The target is a SPOR domain-containing protein.

Target sequence: MPAATKVAAENTKTKPAAKNAKTKLADADEPKSKGKKKKNPKATYAIQVGAFKDKSLASDWVKKMQSRFGEHLTDSTTQIAKNDNGWYRTRFATLTKEQAAAACKSISAKHLDCMVIKPEA

Starting nanobody, numbered sequentially rather than by an antibody scheme: QVQLVESGGGLVQPGGSLRLSCVDSRSILSRLQSNWYRQAPGKERELVAALIGDINAHYADSVKGRFTISRDNAKNTVYLQMRDLKPEDTAVYYCNLADILREREYPWGQGTQVTVSS

Here is the predicted structure of the unmutated complex.
């Protein structure tokens, strides 16, 4: 009985569709799919998660909040801005009203301060 | 009105330990950011440690691993535990409370002197 049938199965394995899937894995770069090109006209809200007299503390706090609450902040725009009284406000902007409310609810459930910032009139 | 009283400073040898206390007579500490600053002669005041909420601590690089900020809400007291003290830690230490949402800083206390010398 010829075992040539196994040779045909080897030819099928030599076609590595997995190599093509790994090439498609290179297309799964996640960094740029969330760019500014996604315009949501309702994403006019922000949350403020703190205000600090020290810029280094504000920067550190933003990183901690992104790390802990990232699921709520993925599409947000980070803002650290010093006001006229010397406070560095830490905000995550470009949220819908519903996204801002959900983020603050989750943050407040962990006993952290959060305030929804309405768009300018 | 919030009044802050710092205590626990003193003269200590290098490598020694001190625990600073900051007592707030108004019992609203738990909602506020708690800070320790220090000012050495001829230098600007610098942030040493901050506590945001119950467990989120921030430290200046010069004190990481040696200093620990903590709070006892039942006693309305913020602590700074200082270990492995160095001559460079010599300063007046001030505590400060801030409301980070209402952007309100409470009045500073008089501070407590820490002197580290051989």
């Amino acid at each position: 009985m010829p075992a040539a049938t196994k040779v045909a199965a080897e030819n099928t394995k030599t076609k590595p569709a997995a190599k093509n899937a790994k090439t498609k894995l290179a297309d799964a770069d996640e960094p740029k799919s969330k760019g500014k090109k996604k315009k949501n006209p309702k994403a006019t809200y922000a949350i403020q998660v703190g205000a600090f007299k020290d810029k280094s503390l504000a920067s550190d706090w933003v990183k901690k909040m992104q790390s802990r609450f990232g699921e709520h902040l993925t599409d947000s725009t980070t803002q650290i801005a010093k006001n006229d009284n010397g406070w560095y406000r830490t905000r995550f902007a470009t949220l819908t009203k519903e996204q801002a409310a959900a983020a603050c609810k989750s943050i407040s459930a962990k006993h952290l301060d959060c305030m929804v910032i309405k768009p300018e009139a | 009105q919030v009044q802050l009283v710092e205590s626990g400073g003193g003269l200590v040898q290098p490598g020694g330990s001190l625990r600073l206390s900051c007592v707030d007579s108004r019992s609203i500490l738990s909602r506020l950011q708690s800070n320790w600053y220090r000012q050495a002669p001829g230098k600007e005041r610098e942030l040493v440690a901050a506590l945001i909420g119950d467990i989120n601590a921030h430290y200046a690089d010069s004190v990481k691993g040696r200093f620990t900020i903590s709070r006892d809400n039942a006693k309305n007291t913020v602590y700074l535990q200082m270990r492995d003290l160095k001559p460079e830690d010599t300063a007046v230490y001030y505590c400060n409370l801030a409301d980070i949402l209402r952007e309100r800083e409470y009045p500073w206390g008089q501070g407590t002197q820490v002197t580290v010398s051989s």

All structures and binding effects here come from computer modelling, not from measurement.

## Round 1: Leu101Gly

Replacing Leu101 in the binder's CDR3 with glycine is predicted to boost binding. The leucine rests against target Asp113, whereas glycine hardly reaches it, and binder Ile100 gains packing against target Ala51. A greasy side chain is a poor partner for a carboxylate, and removing it may also let the loop settle. This design becomes the incumbent.

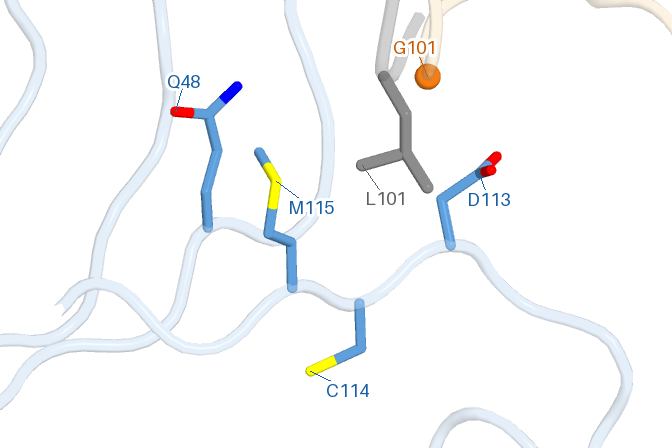
Leu101Gly near target Gln48, Asp113, Cys114 and Met115, with the old side chain in gray, the new in orange and target residues in blue. These views use one predicted model apiece and draw its polar contacts as dashes; the discussion ignores those that don't recur across predictions.

## Round 2: Arg104Phe

For Arg104Phe, also in CDR3, the predicted effect is neutral. Arginine only grazes target Trp87, and phenylalanine does no more, despite offering a ring that could stack. The incumbent stays.

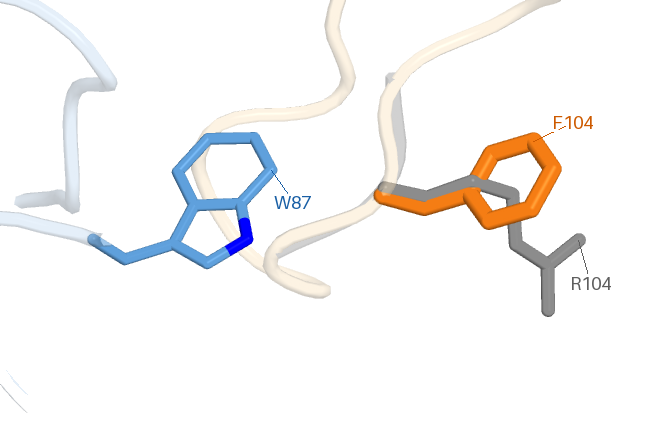
Arg104Phe with target Trp87.

## Round 3: His58Arg and Glu103Leu

Together, His58Arg in CDR2 and Glu103Leu in CDR3 are predicted to diminish binding sharply, and both are dropped. The binder can no longer be placed reliably, so only the old contacts offer clues.

His58 lies against target Ser56, Leu57 and Asp60, hydrogen bonding to the last. Glu103 forms a salt bridge with target Arg89, a hydrogen bond to Asn83 and a backbone hydrogen bond to Trp87. Leucine cannot replace a carboxylate in that network, which makes it a plausible culprit, but the two replacements cannot be separated here.

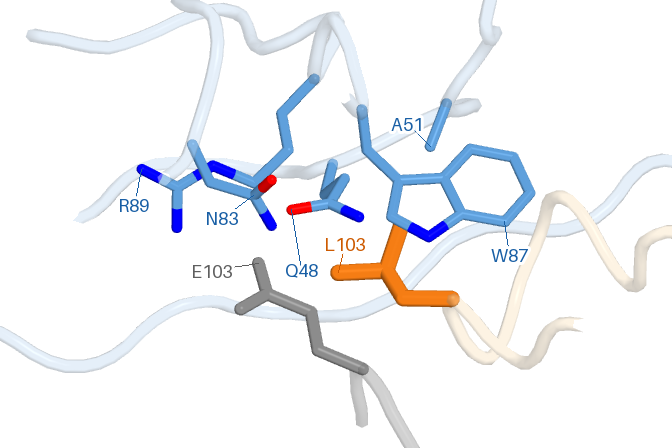
Glu103Leu with target Gln48, Ala51, Asn83, Trp87 and Arg89.

## Round 4: Ile100Lys

The predicted effect of Ile100Lys in CDR3 is negative. Isoleucine contacts target Gly50, Ala51, Phe52 and Asp113, and its backbone hydrogen bonds to that of Ala51. Lysine gains a salt bridge to Asp113 but gives up the backbone bond and the contacts with Gly50 and Phe52. The charge pair apparently cannot pay for a looser hold on this target strand, and Ile100 stays.

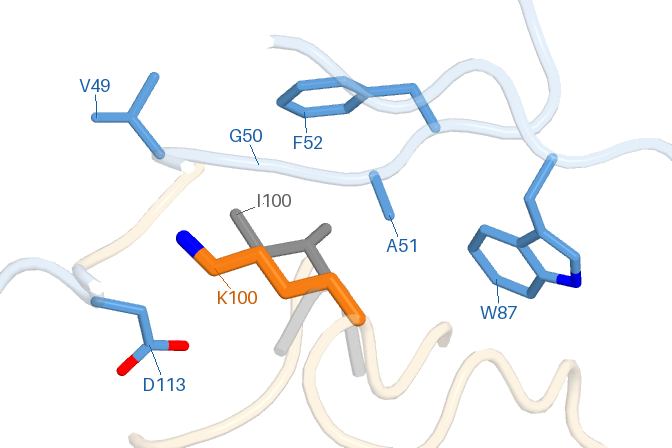
Ile100Lys with target Gly50, Ala51, Phe52 and Asp113.

## Round 5: Asp99Arg

Asp99Arg, a charge reversal in CDR3, is predicted to diminish binding and is not kept. Aspartate only brushes target Trp87, while arginine forms a salt bridge with target Asp113. The binder shifts, gaining some contacts through Gln33 and Ile55, but its Ile100 comes away from target Gly50 and Ala51. Again, reaching Asp113 from CDR3 seems to cost packing on the strand.

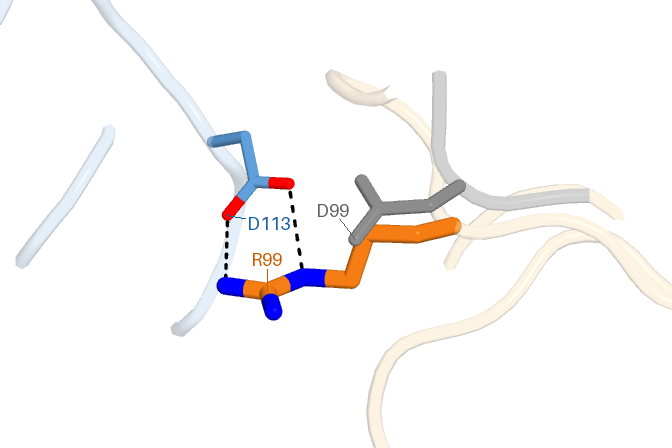
Asp99Arg with target Asp113, the old binder overlaid on the new pose.

## Round 6: Gly53Lys

With Gly53Lys in CDR2, the predicted effect is positive. Glycine has no lasting contact, but lysine lies against target Trp61 and Leu112 and forms a salt bridge with Asp113. As the pose adjusts, binder Ile55 meets target Trp61 and Arg68 and takes over from binder Ala57 in making a backbone hydrogen bond to target Lys64.

Lysine probably suits this spot because its hydrocarbon stem covers a hydrophobic patch while its tip reaches the acid, with no CDR3 contacts sacrificed. This is the new incumbent.

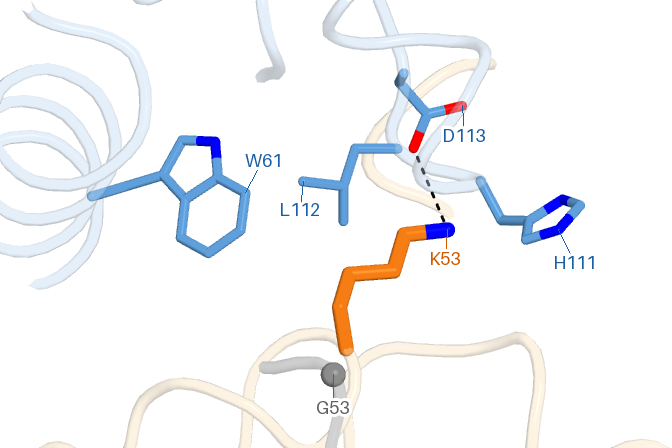
Gly53Lys with target Trp61, His111, Leu112 and Asp113, the old binder overlaid on the new pose.

## Round 7: Ile52Val

Ile52Val in CDR2 leaves predicted binding about the same. The pose moves, but valine touches target Phe52 and Trp61 just as isoleucine does, so the extra carbon looks dispensable. The incumbent is unchanged.

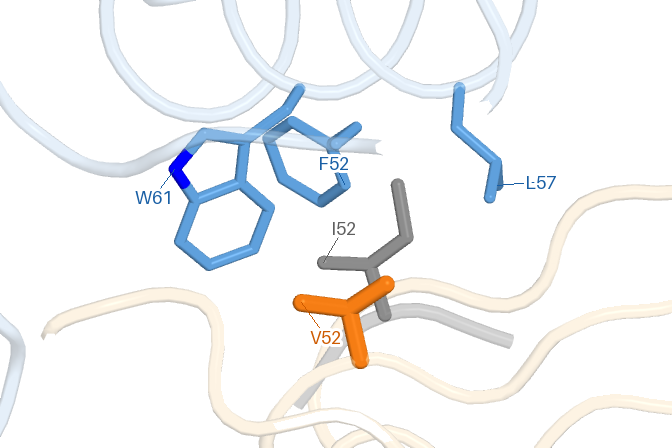
Ile52Val with target Phe52, Leu57 and Trp61.

## Round 8: Ile55Ala and Tyr59Leu

The CDR2 pair Ile55Ala and Tyr59Leu has a neutral predicted effect and is not adopted. Alanine loses the isoleucine's contacts with target Trp61, Lys64, Arg68 and Leu112, and leucine loses the tyrosine's contact with target Asn11. Binder Lys53 also leaves target Trp61. The contacts do not explain why so much loss costs so little.

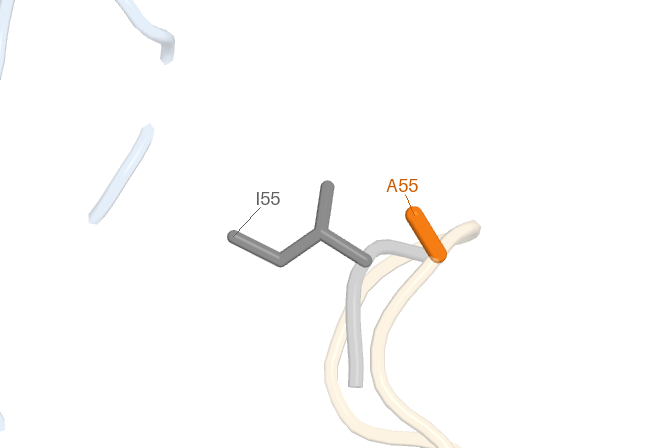
Ile55Ala, the old binder overlaid on the new pose, with no target residue near enough to draw.

## Round 9: Gln33Pro

In CDR1, Gln33Pro is predicted to diminish binding. Glutamine sits against target Phe52, while proline makes no steady contact. New interactions elsewhere, binder Ala98 with target Trp87 and binder Glu105 with target Lys53, do not compensate. The cause may be the lost Phe52 contact, proline's constraint on the backbone, or both. Gln33 stays.

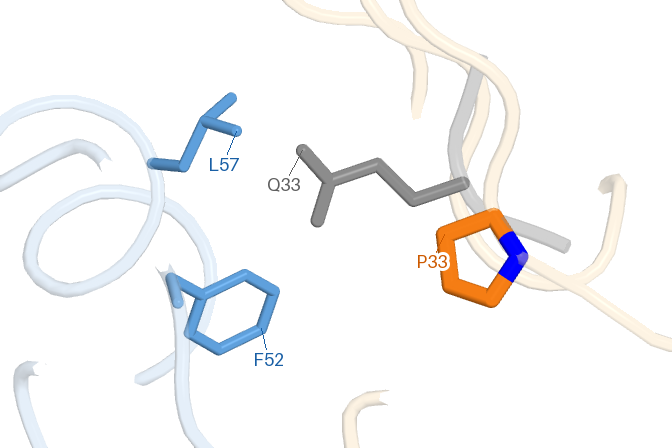
Gln33Pro with target Phe52 and Leu57.

## Round 10: Ser34Thr

Predicted binding is essentially unchanged by Ser34Thr in CDR1. Neither residue engages the target consistently, and an added contact between binder Ala98 and target Trp87 brings no evident benefit. Serine is retained.

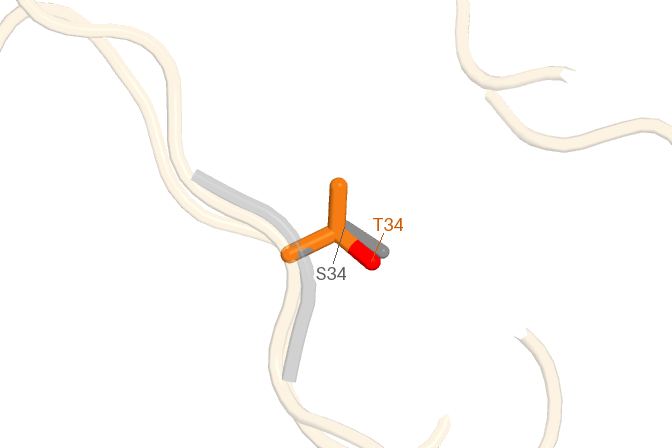
Ser34Thr, with no target residue near enough to draw.

## Round 11: Arg104Leu

The predicted effect of Arg104Leu in CDR3 is negligible, so the incumbent stands. Although the pose shifts, leucine only skims target Trp87, like arginine and phenylalanine before it. This position seems too peripheral for its chemistry to matter much.

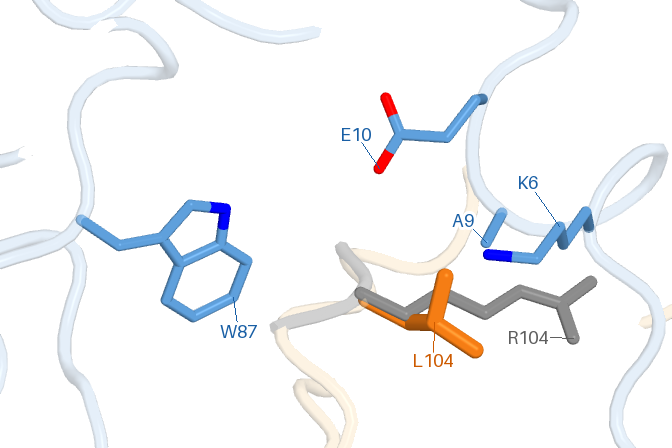
Arg104Leu with target Lys6, Ala9, Glu10 and Trp87, the old binder overlaid on the new pose.

## Round 12: Ile52Val and Asn56Leu

Combining Ile52Val with Asn56Leu in CDR2 is predicted to boost binding, and both enter the incumbent. Val52 keeps the contacts with target Phe52 and Trp61. Leu56 retains the asparagine's contacts with target Trp61 and Lys64 and adds Asp60. The binder shifts, losing hydrogen bonds from its Tyr37 to target Asp54 and from its His58 to target Ser56.

Since Ile52Val alone is neutral, the gain probably comes from Leu56, though it might depend on the smaller neighbor. Leucine is a natural match for a tryptophan ring and the aliphatic part of a lysine.

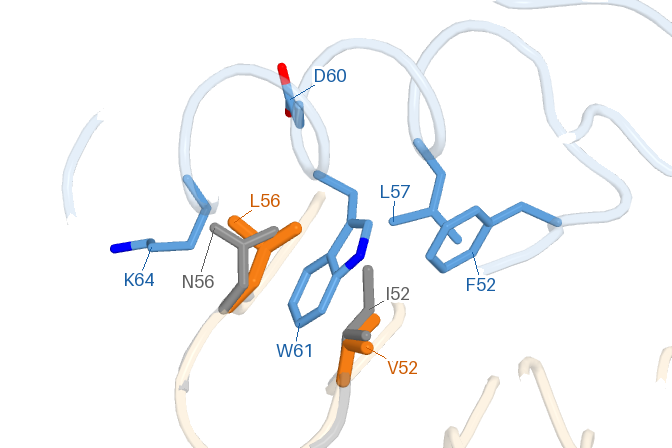
Asn56Leu and Ile52Val with target Phe52, Leu57, Asp60, Trp61 and Lys64, the old binder overlaid on the new pose.

## Round 13: Ser27Met

Ser27Met in CDR1 is predicted neither to boost nor to diminish binding. Serine has no stable contact with the target, and the longer methionine finds none either. It is not carried forward.

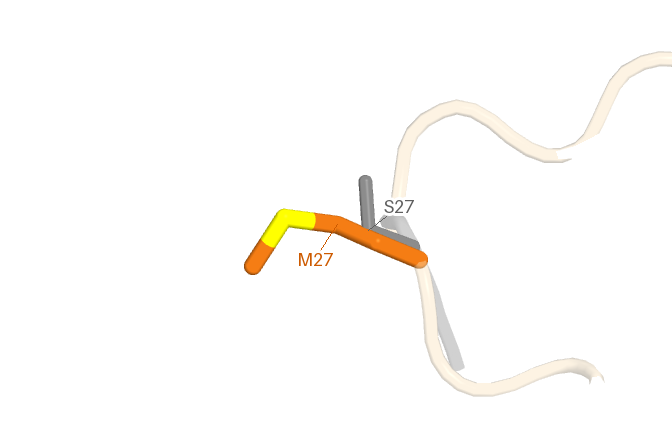
Ser27Met, the old binder overlaid on the new pose, with no target residue near enough to draw.

## Round 14: Ile100Asn

Back in CDR3, Ile100Asn has a neutral predicted effect. Asparagine loses contact with target Gly50 but keeps Phe52 and the backbone pairing with Ala51, and adds another hydrogen bond to the Ala51 backbone. A polar residue thus appears acceptable if it holds the strand, which lysine fails to do. The incumbent keeps isoleucine.

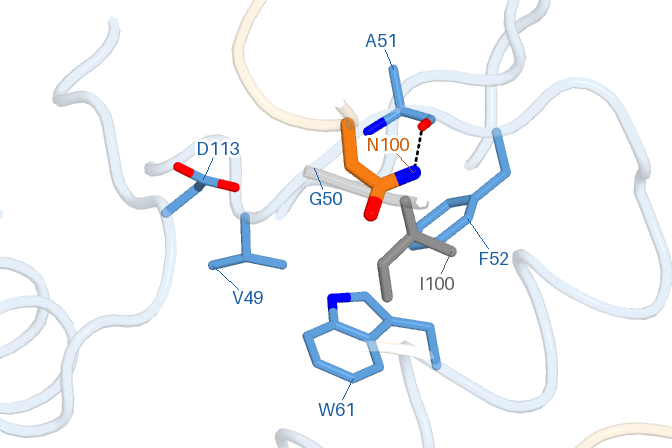
Ile100Asn with target Gly50, Ala51, Phe52, Trp61 and Asp113.

## Round 15: His58Trp and Arg104Gln

With His58Trp in CDR2 and Arg104Gln in CDR3, predicted binding stays level, and neither is kept. Tryptophan spreads over target Asp54, Ser56, Leu57 and Asp60, hydrogen bonding to Ser56 where histidine bonds to Asp60. Meanwhile binder Leu47 and Ala50 lose touch with target Leu57, so gains and losses may cancel. Gln104, like arginine, remains at the fringe of target Trp87.

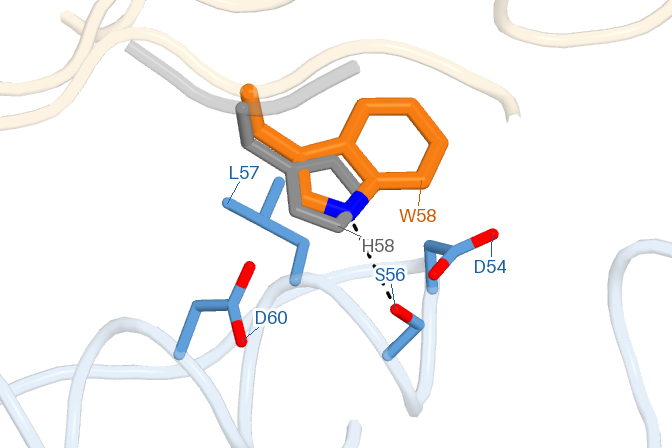
His58Trp with target Asp54, Ser56, Leu57 and Asp60.

## Round 16: Ser30Val and Ile100Met

For Ser30Val in CDR1 plus Ile100Met in CDR3, the predicted effect is neutral. Position 30 has no steady contact either way. Methionine preserves the isoleucine's hold on target Gly50, Ala51 and Phe52 and also reaches Trp61 and Asp113, while binder Glu103 loses its backbone hydrogen bond to target Trp87. The extra reach yields no apparent net gain, and the incumbent remains.

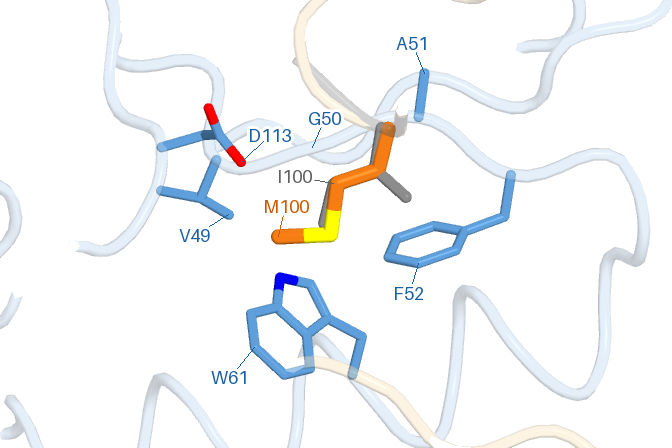
Ile100Met with target Gly50, Ala51, Phe52, Trp61 and Asp113.

## The best design and what the target wants

The best design is the incumbent from round 12, carrying Ile52Val, Gly53Lys, Asn56Leu and Leu101Gly. It is predicted to bind far better than the starting nanobody, with a confidently modelled interface.

Final sequence: QVQLVESGGGLVQPGGSLRLSCVDSRSILSRLQSNWYRQAPGKERELVAALVKDILAHYADSVKGRFTISRDNAKNTVYLQMRDLKPEDTAVYYCNLADIGREREYPWGQGTQVTVSS

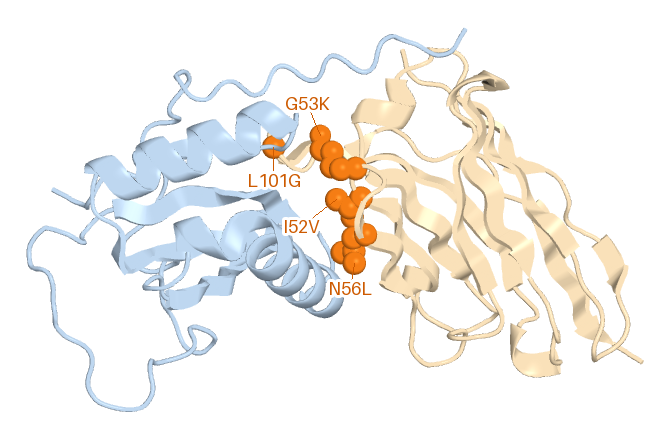
The final complex, with the target in pale blue, the binder in pale orange and the side chains that differ from the start as orange spheres.

The predictions favor a CDR2 that covers target Phe52, Trp61 and the adjoining helix with aliphatic side chains: valine or isoleucine at binder position 52, leucine at 56, and a lysine at 53 that also pairs with target Asp113. Binder Ile55 touches much of this surface but appears less essential than its contacts suggest. At 58, histidine and tryptophan both seem to fit, each offering a ring and a hydrogen bond.

In CDR3, they favor glycine over leucine at 101, and a residue at 100 that keeps the backbone bond to target Ala51 and contact with Phe52, as isoleucine, asparagine and methionine do. Binder Glu103 looks worth preserving for its network with target Gln48, Asn83, Trp87 and Arg89, although it is never changed alone. In CDR1, they favor keeping Gln33 against target Phe52.

The predictions disfavor proline at 33, the His58Arg and Glu103Leu combination, and arginine at 99 or lysine at 100, where a salt bridge to Asp113 comes with lost strand contacts. The replacements tried at binder positions 27, 30, 34 and 104, which have little or no contact with the target, offer no predicted gain.